# Mutations in an antibody Fv against a Bdelloidea ubiquitin-like domain-containing protein

Target sequence: MSSKMHFLKLQIQYGGDVNELILSTNSSDPTVQELQQHIEKQLNIPTEVQRIMFKGQNLHEKPEGKLRRYGITNASLIRVVGRKQPIRR

Starting Fv: VH: QVQLKESGPGLVAPSQSLSITCTVSGLSLINSEINWVRQPPGKGLEWLGMIASKGVKAYNSTLKSRLSISKDNSKSQIFLKMNSLQTIDDARYYCVRLNLLKDYFDYWGQGTLVTVSA VL: QAVVTQESALTTSPGETVTLTCRSSTGVAMDLYLTNWVQEKPDHLFTGLIGATSNRIPGVPARFSGSLIGDKAALTITGAQTEDEAIYFCALEYENDWVFGGGTKLTVL

The site on this bdelloid protein combines helical residues E48, V49 and E61 with strand residues R51, M53, R79 and V81, and a loop bearing R83. Initially, the antibody's heavy chain (HC) contacts the two glutamates, while its light chain (LC) meets the arginines. Numbering is sequential along each chain.

All structures and binding changes are computed by a model, not measured. Each mutant is built from and compared with the incumbent, the best design so far.

## HC D103N

Should D to N at HC position 103 be adopted, the target is predicted to be held more tightly. In CDR-H3, D103 hydrogen-bonds to target N58 and H60, whereas N103 rests against target R51 and hydrogen-bonds to it. A neutral amide appears to suit this arginine, although LC L34 loses its contact there. The mutant becomes the incumbent.

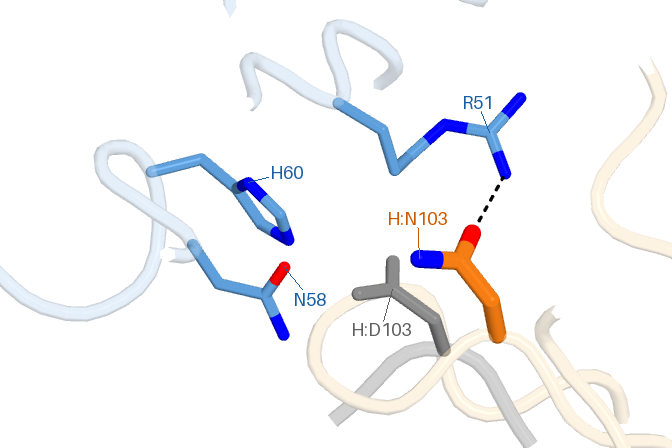
HC D103N near target R51, N58 and H60, with the old side chain gray, the new one orange and target residues blue. In every panel, a dashed line is a polar contact in that particular model; some don't hold up in repeat predictions, and the text doesn't count them.

## HC K54R and N103D

Following K to R at HC position 54 and N to D at 103, predicted binding is weaker. R54 in CDR-H2 adds a salt bridge with target E48, and D103 forms one with target R51. However, LC D31 and L32 lose their hold on target R79, which may outweigh the new charge pairs. The incumbent stays.

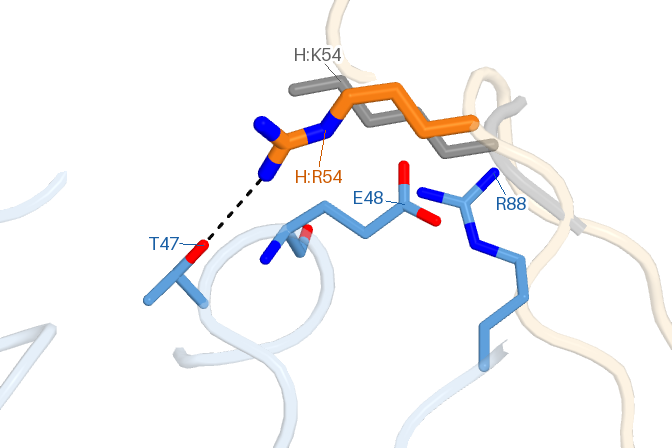
HC K54R with target T47, E48 and R88.

## HC L98Y and L101Q

For the binder carrying L to Y at HC position 98 and L to Q at 101, both in CDR-H3, modelled association is disfavored. Y98 turns a marginal contact with target R51 into a hydrogen bond, while Q101 loses the backbone bond to target H60. HC N103 abandons its bond to R51, and HC E33 and M50 release target R83, possibly the greater cost. Neither mutation is kept.

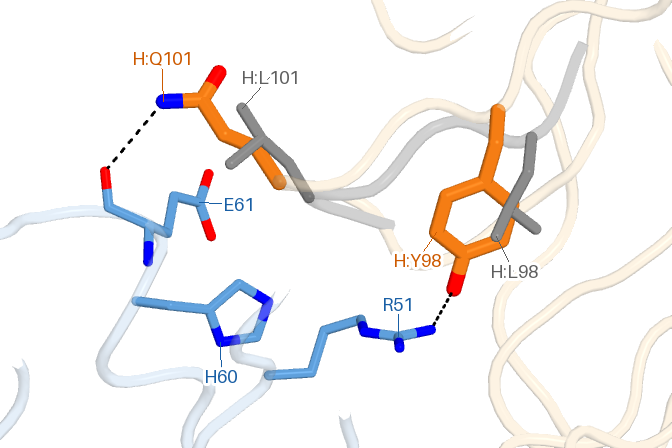
HC L98Y and L101Q with target R51, H60 and E61.

## HC N103Y and LC D31E

Should N to Y at HC position 103 and D to E at LC position 31 be adopted, a weaker hold is expected. Y103 lies against target R51 without the amide's hydrogen bond. In CDR-L1, position 31 trades its salt bridge with target R79 for a backbone bond. Either loss could matter, and both mutations are dropped.

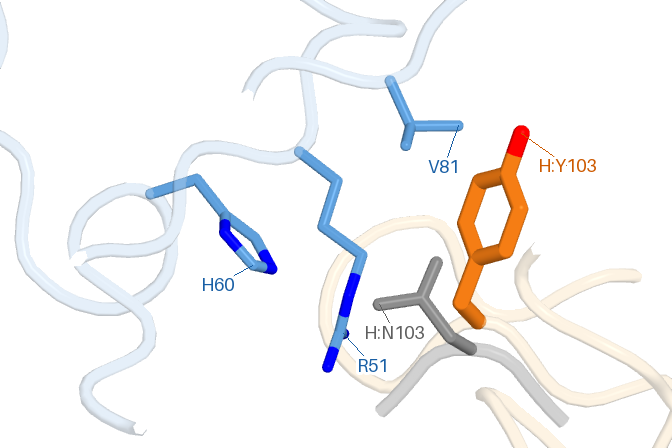
HC N103Y with target R51, H60 and V81.

## HC G55M

Following G to M at HC position 55, predicted binding is far weaker. G55 in CDR-H2 only grazes target E48, and the mutant has no reliable placement on the target. The loop may need glycine's small size or backbone freedom, so G55 remains.

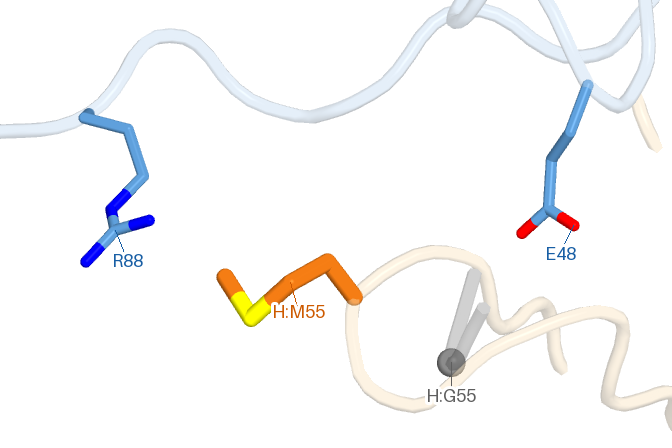
HC G55M laid onto the incumbent's pose, with target E48 and R88.

## HC L101T

For the binder carrying L to T at HC position 101, computed association is less favorable. T101 keeps leucine's contacts with target H60 and E61, but HC K102 stops packing against E61 and HC E33 loses its salt bridge with target R83. The larger leucine may help seat the heavy chain, and it is retained.

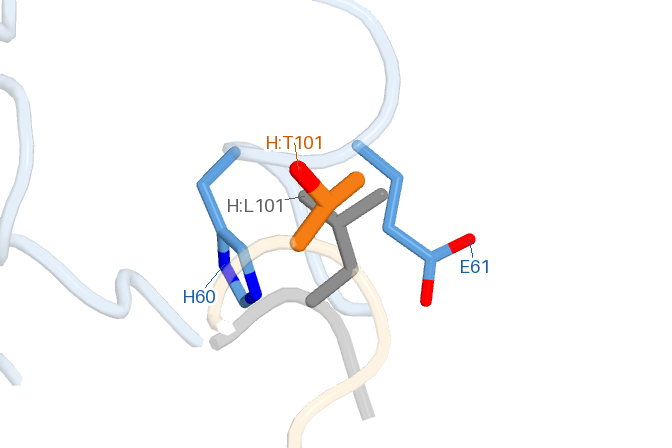
HC L101T with target H60 and E61.

## HC V56F and L98D

Should V to F at HC position 56 and L to D at 98 be adopted, the predicted hold is much weaker. F56 in CDR-H2 keeps valine's contacts with target P46, E48 and V49 and also reaches R83 and Q85. D98 pairs with target R51, and HC E33 switches from R83 to R51. The links from HC L101 to target H60 and LC L32 to target R79 vanish, suggesting that the added contacts displace better ones. The pair is discarded.

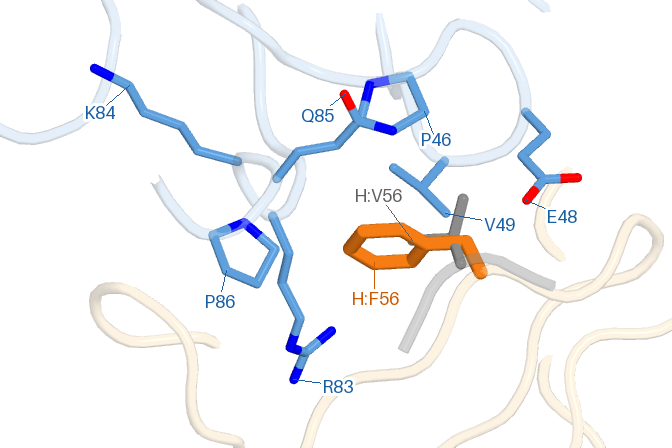
HC V56F with target P46, E48, V49 and R83 through P86.

## HC L100R and L101K

Following L to R at HC position 100 and L to K at 101, modelled binding is far weaker. These CDR-H3 leucines lie against target R51 and E61, respectively, and the mutant yields no dependable complex. Repulsion from R51 or lost nonpolar packing could be responsible. Both leucines stay.

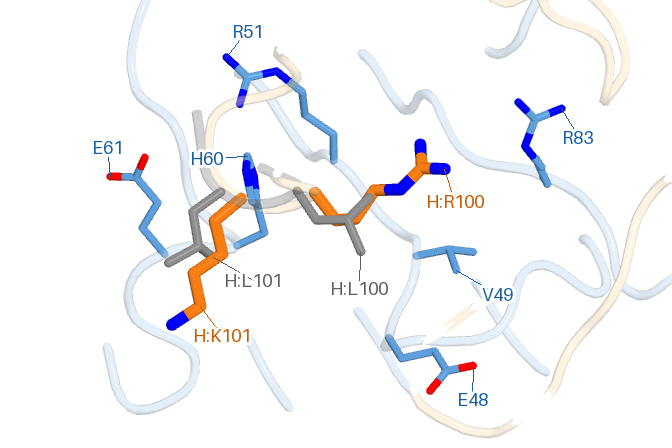
HC L100R and L101K with target E48, V49, R51, H60, E61 and R83.

## HC V56T and LC D31E

For the binder carrying V to T at HC position 56 and D to E at LC position 31, predicted association is favored. Threonine, similar in shape to valine, preserves the packing, reaches target Q85 and adds a hydrogen bond to target E48. HC G55 also gains a backbone bond to E48, while E31 maintains the salt bridge with target R79. Better hydrogen bonding around E48 is a plausible cause, though neither mutation is tested alone. This mutant is the new incumbent.

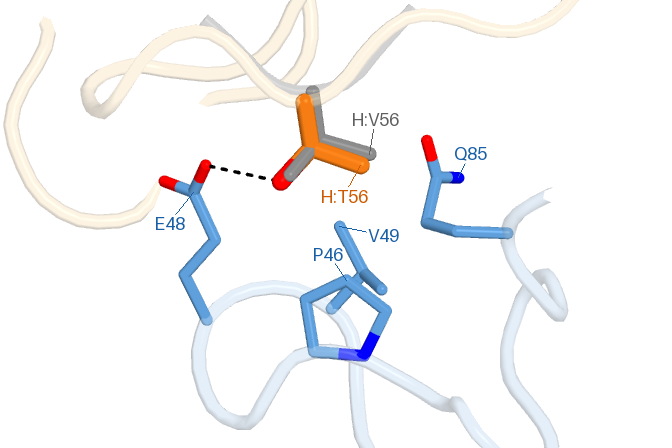
HC V56T with target P46, E48, V49 and Q85.

## LC N96D

Should N to D at LC position 96 be adopted, a far weaker hold is predicted. N96 in CDR-L3 hydrogen-bonds to target R83 and the backbone of K84, while the mutant finds no credible binding position. Aspartate cannot donate a side-chain hydrogen bond, which may matter more than the nearby positive charges. N96 is kept.

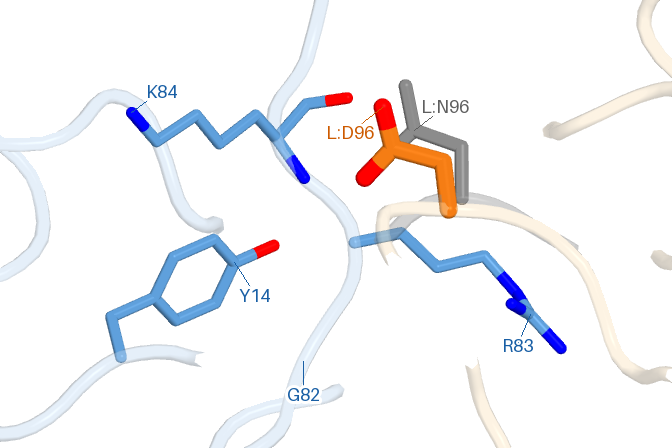
LC N96D laid onto the incumbent's pose, with target Y14, G82, R83 and K84.

## LC L32V

Following L to V at LC position 32, predicted binding is about as strong as before. The shorter CDR-L1 side chain leaves target Q13 and R79 for G15, and LC V28 picks up target G16. These exchanges seem to balance, and the incumbent stands.

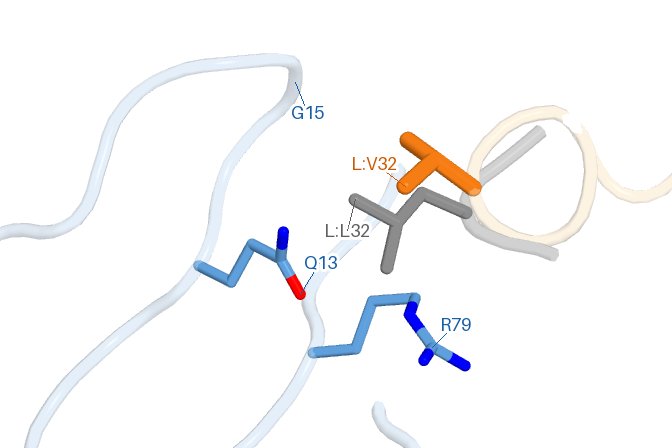
LC L32V with target Q13, G15 and R79.

## HC N103D and LC E31D

For the binder carrying N to D at HC position 103 and E to D at LC position 31, modelled association is disfavored. D103 replaces the hydrogen bond to target R51 with a salt bridge, while D31 exchanges its salt bridge with target R79 for a backbone bond. The result agrees with the earlier preference for N103, though both reversions may contribute. Neither is kept.

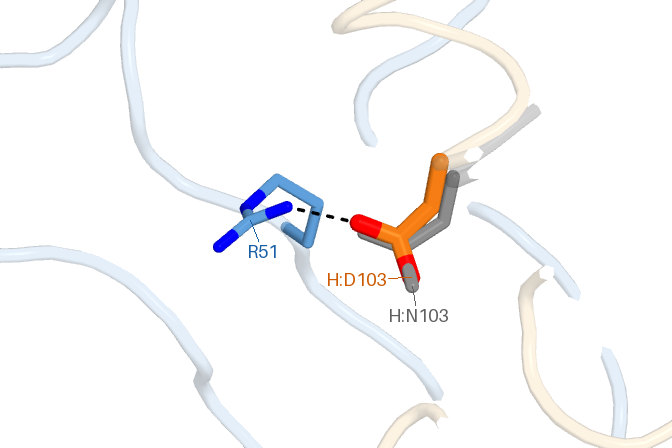
HC N103D with target R51.

## HC E33L and LC L32D

Should E to L at HC position 33 and L to D at LC position 32 be adopted, the expected hold is much weaker. Leucine cannot reproduce the salt bridge from CDR-H1 to target R83, and aspartate puts charge where leucine meets target Q13 and R79. With no trustworthy mutant structure, either remains a possible cause. The incumbent is unchanged.

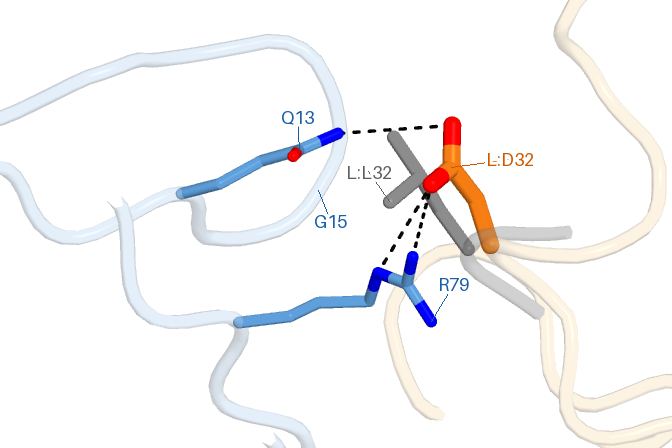
LC L32D with target Q13, G15 and R79.

## HC L29F and LC W98S

Following L to F at HC position 29 and W to S at LC position 98, predicted binding is far stronger. In CDR-L3, W98 only brushes target R83, whereas S98 hydrogen-bonds to it. LC L34 also regains target R51, and LC Y94 settles against target G15. Serine may give R83 both room and a partner. Position 29 in CDR-H1 makes no stable target contact either way, but could act indirectly. Both mutations enter the incumbent.

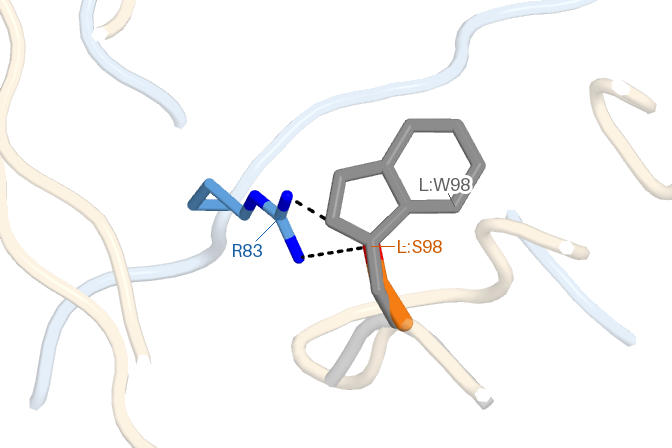
LC W98S with target R83.

## HC N103Y and LC E93G

For the binder carrying N to Y at HC position 103 and E to G at LC position 93, computed association is strongly disfavored. Y103 again lacks the hydrogen bond to target R51. Glycine in CDR-L3 gives up E93's salt bridges with target R51 and R83 and its packing against V81. Together, these losses probably deprive both arginines of important partners. The mutant is set aside.

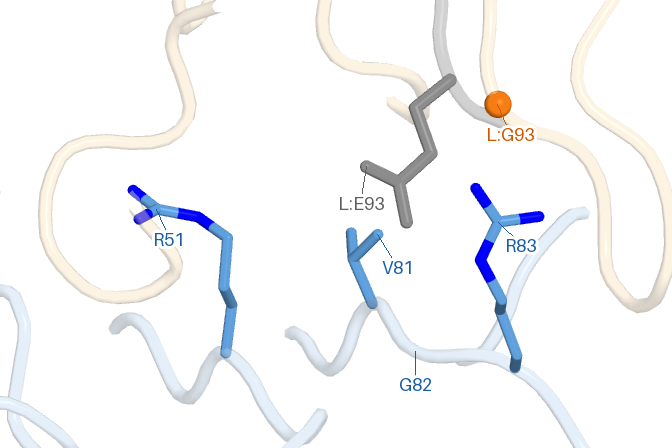
LC E93G with target R51, V81, G82 and R83.

## LC Y94H

Should Y to H at LC position 94 be adopted, the target is predicted to be held about equally tightly. Y94 in CDR-L3 covers target G15 and hydrogen-bonds to the G16 backbone, while H94 only skims G15. Neighboring LC E95 and N96 also lose contacts, so the contacts do not explain the tie. Y94 stays.

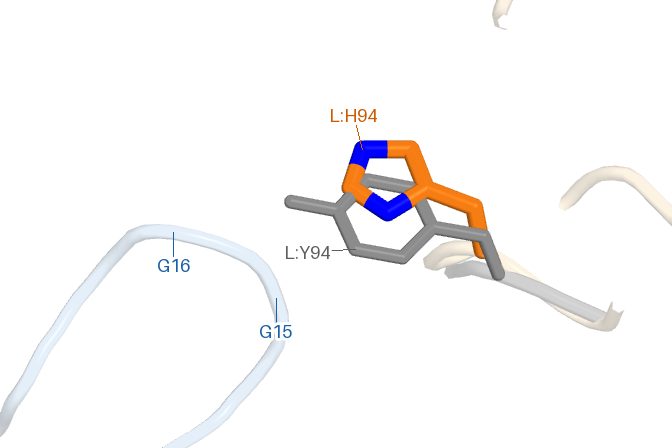
LC Y94H with target G15 and G16.

## The best design

The best design carries HC L29F, V56T and D103N with LC D31E and W98S. It is predicted to bind far better than the starting Fv, with a confidently modelled interface.

Final Fv: VH: QVQLKESGPGLVAPSQSLSITCTVSGLSFINSEINWVRQPPGKGLEWLGMIASKGTKAYNSTLKSRLSISKDNSKSQIFLKMNSLQTIDDARYYCVRLNLLKNYFDYWGQGTLVTVSA VL: QAVVTQESALTTSPGETVTLTCRSSTGVAMELYLTNWVQEKPDHLFTGLIGATSNRIPGVPARFSGSLIGDKAALTITGAQTEDEAIYFCALEYENDSVFGGGTKLTVL

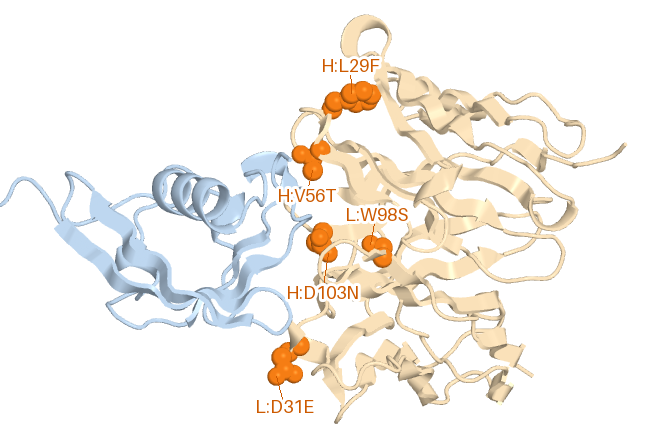
The final complex, with the target pale blue, the binder pale orange and side chains that differ from the start as orange spheres.

## What the predictions favor

The predictions favor surrounding target R83 with acidic HC E33 and LC E93, neutral LC N96 and a small hydroxyl at LC 98. Target R51 is best served by LC E93, an amide at HC 103 and leucines at HC 100 and LC 34. Around target E48, the favored CDR-H2 has glycine at HC 55 and a compact hydrogen-bonding residue at HC 56, while HC L101 and K102 meet target E61. LC 32 tolerates valine and LC 94 histidine. Support for T56, E31, F29 and S98 comes only from paired mutations.

The clearest substitutions to avoid are methionine at HC 55, aspartate at LC 96 and threonine at HC 101. Pairs that remove HC E33 or LC E93, or make HC 100 and 101 basic, also fare much worse. Extra charge is no shortcut: every mutant that introduces an aspartate beside target R51 forms the salt bridge yet is predicted to bind more weakly.